Side-chain swaps in a minibinder for a Bradyrhizobium response regulator

The target is a two-component response regulator from Bradyrhizobium.

Target sequence: MIDAVRVLVVEDEALICSFIEDALSDGGFQACSVSSGEAALSTFCDGCEGCRALLTDVNLGDGITGWELARRIREITPGFPVVYMTSASAPDWKSQGVDGSVLIEKPFAPAQLAAAVSQLLDTRA

Starting binder sequence: NHNSPGRQRRIPMYMERIEELLEEAAESDDPEEIAELVEDAIENIINLIEEGASRVDILYGKFQLLDLLKQKAQ

Co-folded model of the target and the binder:
Amino acid sequence: MIDAVRVLVVEDEALICSFIEDALSDGGFQACSVSSGEAALSTFCDGCEGCRALLTDVNLGDGITGWELARRIREITPGFPVVYMTSASAPDWKSQGVDGSVLIEKPFAPAQLAAAVSQLLDTRA
Amino acid sequence: NHNSPGRQRRIPMYMERIEELLEEAAESDDPEEIAELVEDAIENIINLIEEGASRVDILYGKFQLLDLLKQKAQ
Repeated sequence: MIDAVRVLVVEDEALICSFIEDALSDGGFQACSVSSGEAALSTFCDGCEGCRALLTDVNLGDGITGWELARRIREITPGFPVVYMTSASAPDWKSQGVDGSVLIEKPFAPAQLAAAVSQLLDTRA
Repeated sequence: NHNSPGRQRRIPMYMERIEELLEEAAESDDPEEIAELVEDAIENIINLIEEGASRVDILYGKFQLLDLLKQKAQ
């Protein structure tokens, strides 16, 4: 079986998505990447096999936001781990973020990303 | 593209410089100053590539630049 934990990554900028894929790979994770909230919902529903967390940009262009995406995923799978990536301030996260989620602000270093995902998934006591 | 001692010191220096330049650009309201800082940051990203920096380090530099440019386009 595959040993790497898979993360559903939602990022509409190809360059940032490539960075995230490399950063996650260096951290021992595997990315399952899509470029819109709608594609993320479709992928999640059709079986992103082994996806253990959602890593989503808040601003996903013309479609649904990362806030809405996470709420929809949590309706399907209660308690699904969520990391938000944003250029915006923490107040939006406090009002719109799903419970127990993590926020990281752009631009983030590779190690920051891997640590946020690790902390959310398995290192909680 | 060699792990010489000089290259090992230059790669972190270029990465630190990119971060400094883009932080300064983020704080500026002067379009001409922003353009000069961005040009300098691009030159440092090119230096990373020429020195054989890792793919993730090059992408991190590019990511920082893109994020700054999106911020300024608001």

All structures and binding outcomes here are computed predictions, and none has been checked by experiment.

Problem 1. The starting design is the first baseline. How does it respond to L66H, leucine to histidine in the binder's third helix?

Solution. The variant is a better predicted binder. L66 rests against the target's E13, L15 and I16, and histidine keeps all three contacts while adding a hydrogen bond to E13. A polar side chain probably suits this acidic neighbour better than a purely hydrophobic one. L66H joins the baseline.

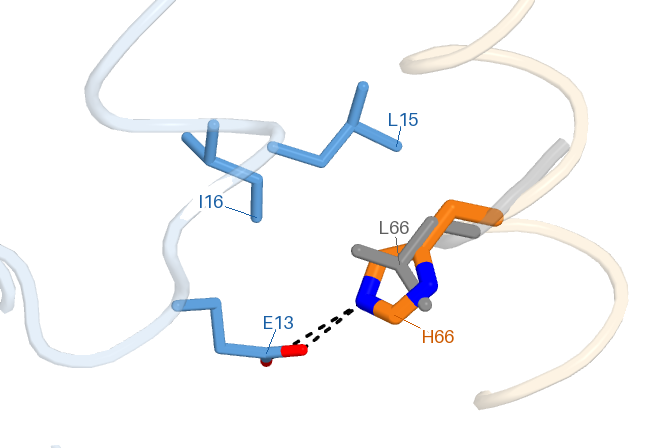
L66H beside target E13, L15 and I16, with the old side chain in gray, the new one in orange and target residues in blue. Here and below, any dashes link polar atoms that lie close in one sampled model; the description keeps to bonds found in a majority of the models.

Problem 2. What happens when Q64K replaces a glutamine in the same helix with lysine?

Solution. It comes out far behind in the prediction. Q64 lies against the target's P107, whereas the lysine variant cannot be placed on the target with confidence. The added charge or length may be unwelcome here, but there are no reliable new contacts to show which. The baseline keeps Q64.

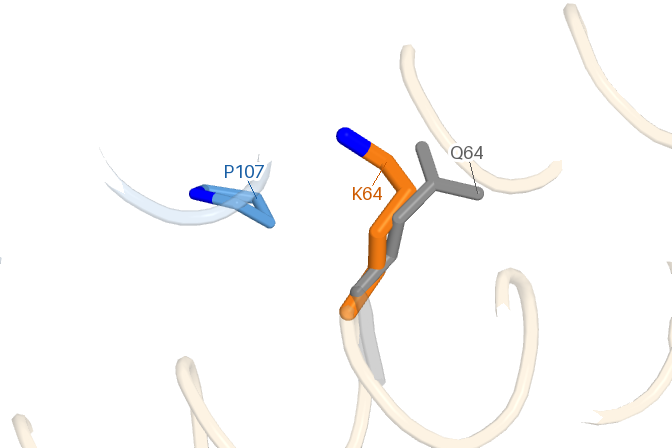
The Q64K swap, shown with target P107.

Problem 3. I46E turns an isoleucine in the binder's second helix into negatively charged glutamate. How does this variant fare?

Solution. It comes out ahead in the prediction. Neither residue makes a consistent contact with the target, so the contacts do not explain the gain. I46E is carried forward alongside L66H.

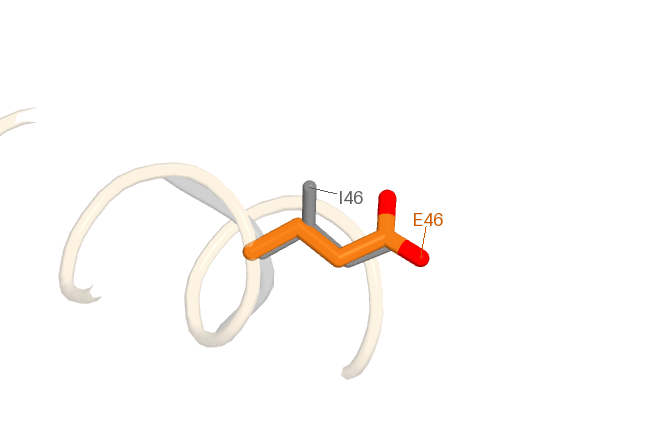
The I46E swap, with no target residue near enough to be drawn.

Problem 4. F63Y adds a hydroxyl to an aromatic ring in the binder's third helix. What is the effect?

Solution. The result is a poorer predicted binder. Tyrosine touches the same target residues as phenylalanine: I16, F19, K106, P107 and F108. Next door, however, the binder's Q64 loses its contact with P107. The hydroxyl may be hard to accommodate in this largely hydrophobic setting, and may disturb the packing nearby. F63 stays.

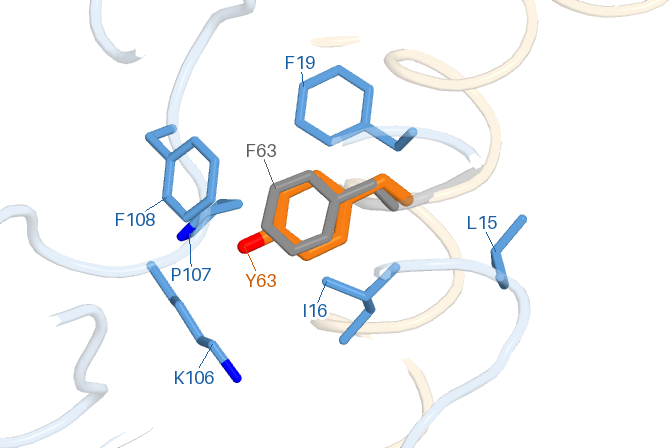
F63Y among target L15, I16, F19, K106, P107 and F108.

Problem 5. With E46 now in the binder, what does H66L do by restoring the original leucine?

Solution. The variant falls behind the baseline in the prediction. Leucine still meets the target's E13 and I16, but the hydrogen bond to E13 and the contact with L15 are gone. This agrees with the first comparison and again suggests that a polar residue is the better neighbour for E13. H66 is retained.

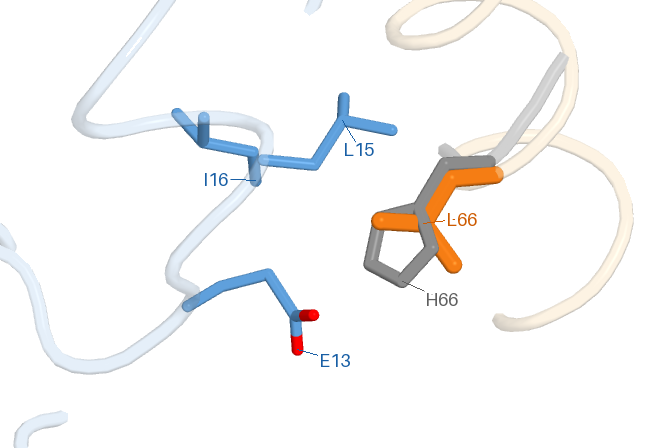
H66L next to target E13, L15 and I16.

Problem 6. D67E lengthens an acidic side chain in the binder's third helix by one carbon. How does it compare?

Solution. This is a far better predicted binder. In the baseline, D67 touches only the target's P107. Glutamate keeps that contact, lies along K106 and forms a hydrogen bond to S87. Two pairs of like charges also come close: binder E67 with target E13, and binder K70 with target K106. The longer reach across the target's loops appears to outweigh any repulsion. The baseline now carries I46E, L66H and D67E.

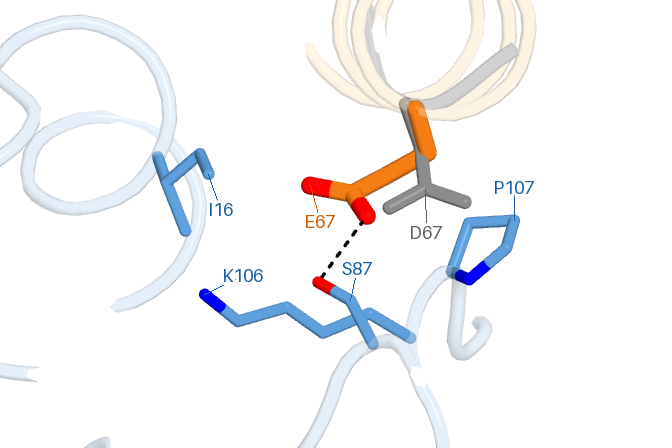
D67E with target I16, S87, K106 and P107.

Problem 7. What follows from V56I, which slightly enlarges a branched side chain early in the binder's third helix?

Solution. The prediction is about level with the baseline. Valine and isoleucine both sit against the target's F19, D22, A23 and P110. The site seems to have room for an extra carbon without rewarding it, and V56 remains.

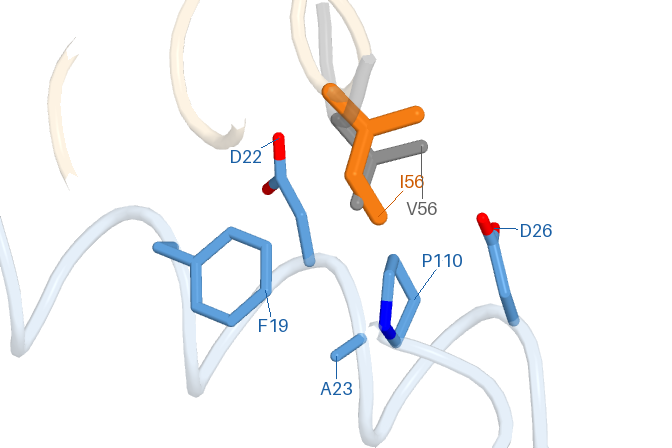
V56I beside target F19, D22, A23, D26 and P110.

Problem 8. F63V trades the aromatic ring at binder position 63 for a small, branched side chain. Where does this variant land?

Solution. It comes out behind in the prediction. Valine keeps the target's I16 and F19 and picks up L15, but loses K106, P107 and F108. Phenylalanine spans the gap between a target helix and the neighbouring loop, and valine is probably too short to do that job. The swap is dropped.

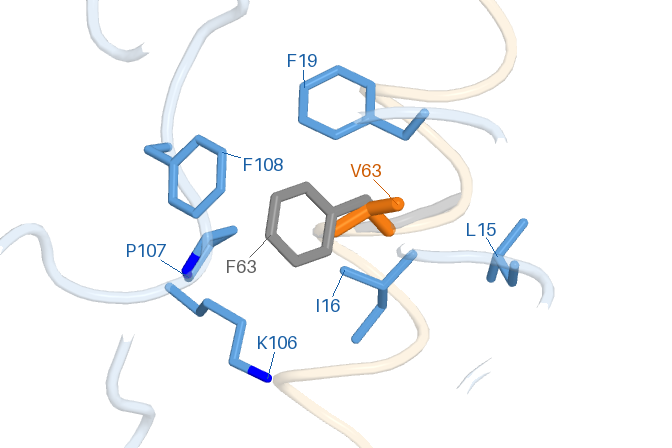
F63V with target L15, I16, F19, K106, P107 and F108.

Problem 9. How does the binder respond to E67M, which puts uncharged methionine in place of the third-helix glutamate?

Solution. Predicted binding is about the same. Methionine rests against the target's S87, K106 and P107 without the hydrogen bond to S87. Both like-charge pairings disappear too, including that of binder K70 with target K106. Since glutamate and methionine both extend further than aspartate, reach may matter more here than charge, though the lost bond and the eased repulsion could also cancel. The baseline keeps E67.

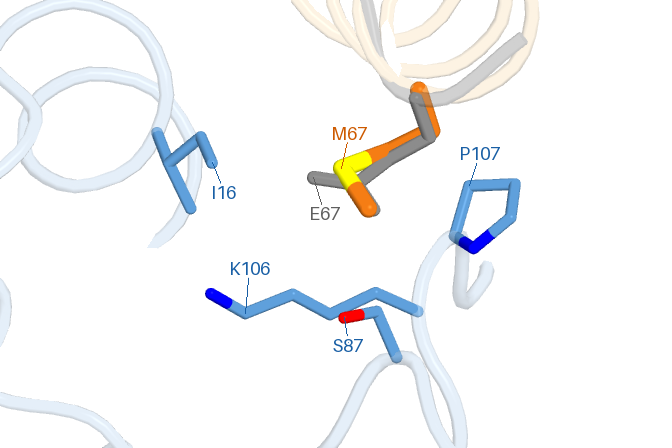
E67M near target I16, S87, K106 and P107.

Problem 10. F63I places isoleucine, another hydrophobic residue, at binder position 63. What is the outcome?

Solution. The variant is a far poorer predicted binder. No trustworthy bound arrangement emerges to compare with F63's contacts across the target's helix and loop. Hydrophobic character alone is apparently not enough, and the flat ring may be what fits. The contacts cannot say why isoleucine costs more than valine. F63 is kept.

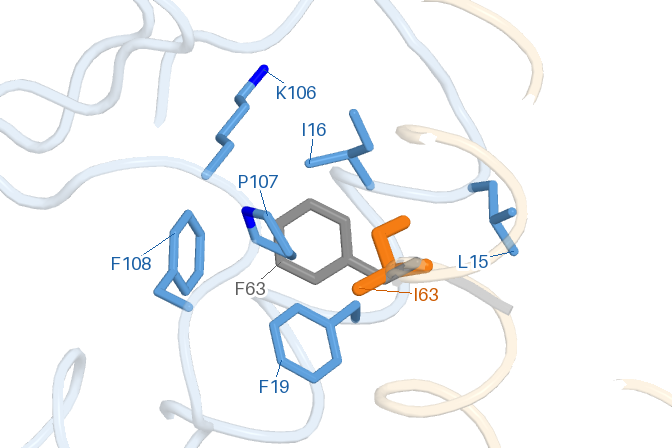
F63I shown with target L15, I16, F19, K106, P107 and F108.

Problem 11. R55E reverses a charge near the start of the binder's third helix. What does that do?

Solution. It puts the variant behind in the prediction. R55 leans on the target's D22 and forms a salt bridge with it, while glutamate only grazes that residue. Replacing an attractive pair with two negative charges is the likely cost. R55 stays in the baseline.

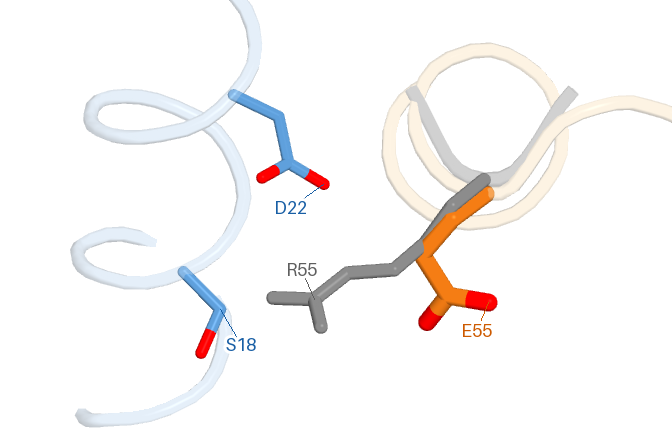
R55E beside target S18 and D22.

Problem 12. What if the same binder position takes a neutral aromatic residue, through R55Y?

Solution. This gives a far poorer predicted binder, whose position on the target is uncertain. Tyrosine cannot reproduce arginine's salt bridge to the target's D22, so both swaps here point to the value of a positive charge. Why tyrosine suffers the larger drop is not clear from the contacts. The baseline is unchanged.

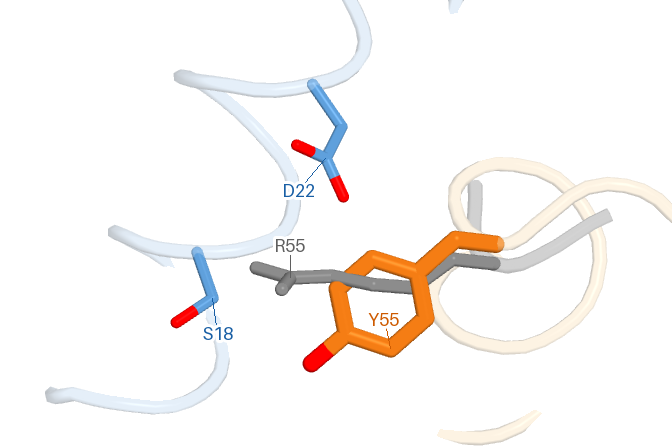
R55Y with target S18 and D22.

Problem 13. H66S puts a small, polar serine at binder position 66. How does it compare with histidine?

Solution. The two come out about even in the prediction. Serine only brushes the target's E13 and L15, giving up the hydrogen bond to E13 and the contact with I16. Histidine's particular contacts therefore seem dispensable. With leucine behind and serine level, polarity is a more plausible requirement than size. H66 remains.

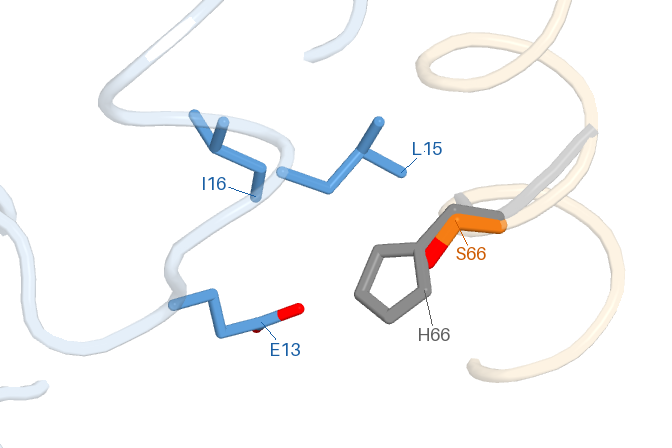
H66S near target E13, L15 and I16.

Problem 14. V56Y brings a large ring with a hydroxyl to binder position 56. How does the variant fare?

Solution. It comes out far behind in the prediction. Tyrosine retains the target's D22, A23 and P110 and reaches D26 with a hydrogen bond, but loses F19. Elsewhere, binder E67 gains a salt bridge to target K106. The new polar contacts apparently cannot make up for the compact hydrophobic fit against F19 that valine and isoleucine share. V56 is retained.

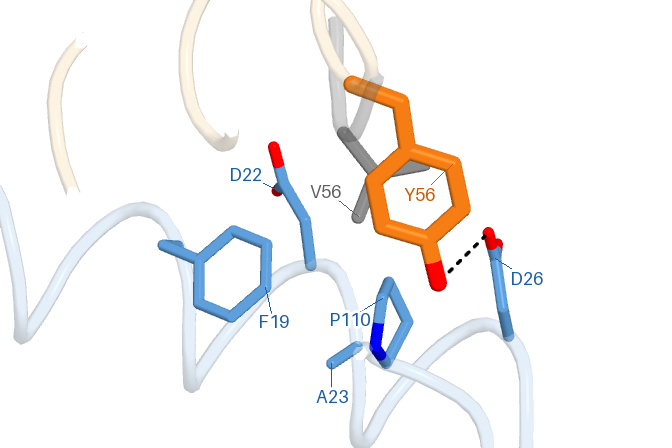
V56Y among target F19, D22, A23, D26 and P110.

Problem 15. What is the effect of K62Y, lysine to tyrosine midway along the binder's third helix?

Solution. Predicted binding is essentially unchanged. Either side chain lies against the target's L15, which suggests that a ring can stand in for lysine's carbon chain. Binder K70 loses a salt bridge to target E13, with no evident net cost. The baseline keeps K62.

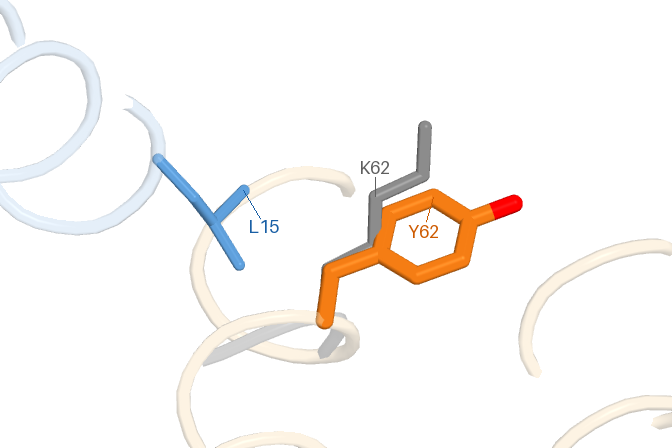
K62Y next to target L15.

Problem 16. E19A trims a glutamate in the binder's first helix to alanine. What happens?

Solution. The variant is about level in the prediction. Neither side chain engages the target consistently, which probably explains the lack of effect. The swap is not carried forward.

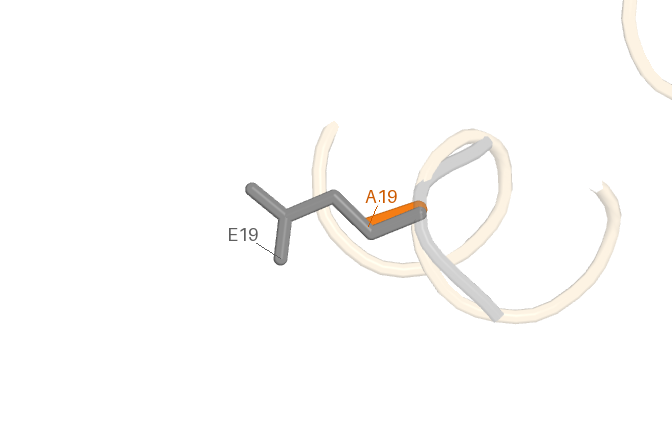
The binder's E19A swap, with no target residue close enough to show.

Problem 17. E32K exchanges a negative charge for a positive one in the binder's second helix. Where does it place?

Solution. It comes out neither clearly ahead nor behind in the prediction. The position has no lasting contact with the target before or after, so its charge seems to matter little. E32 stays.

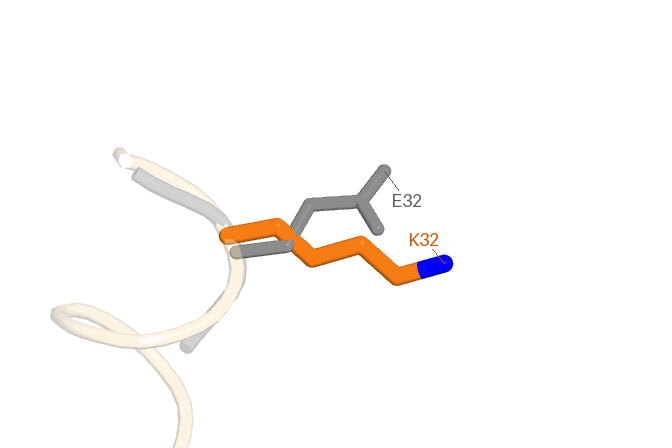
The E32K swap, with no target residue within drawing range.

The best design overall carries I46E, L66H and D67E. It is a far better predicted binder than the starting design, and its interface is modelled with confidence.

Final binder sequence: NHNSPGRQRRIPMYMERIEELLEEAAESDDPEEIAELVEDAIENIENLIEEGASRVDILYGKFQLHELLKQKAQ

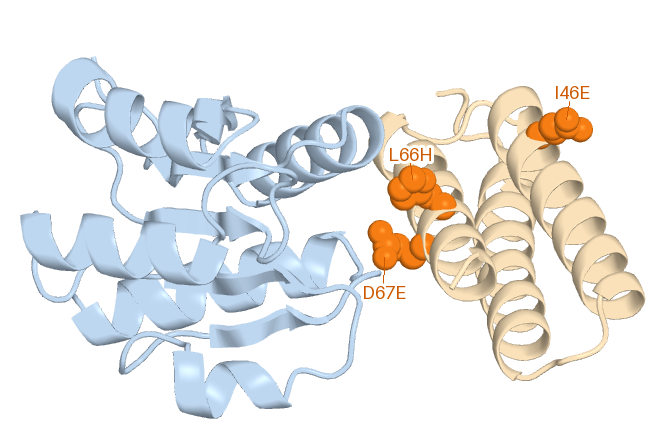
The final complex, with the target in pale blue, the binder in pale orange and the side chains changed by I46E, L66H and D67E as orange spheres.

Against this target, the predictions favor an interface carried by the binder's third helix, with V56, L59, Y60 and F63 gathered around the target's F19. Binder position 63 does best with phenylalanine, which reaches both I16 and the K106 to F108 loop of the target. Position 56 suits a compact hydrophobe, valine or isoleucine. L59 and Y60 are never varied, so their role rests on modelled contacts alone.

Around that centre, the predictions favor a binder with arginine at 55 to pair with target D22, glutamine at 64 against target P107, and a polar histidine or serine at 66 beside target E13. Position 67 suits a long side chain, glutamate or methionine, that reaches target S87 and K106. Position 62 accepts lysine or tyrosine, and glutamate is preferred to isoleucine at 46 for reasons the contacts do not reveal.

The choices predicted to weaken the binder, and so to avoid, are glutamate or tyrosine at 55, bulky tyrosine at 56, tyrosine, valine or isoleucine at 63, lysine at 64, leucine at 66 and the shorter aspartate at 67.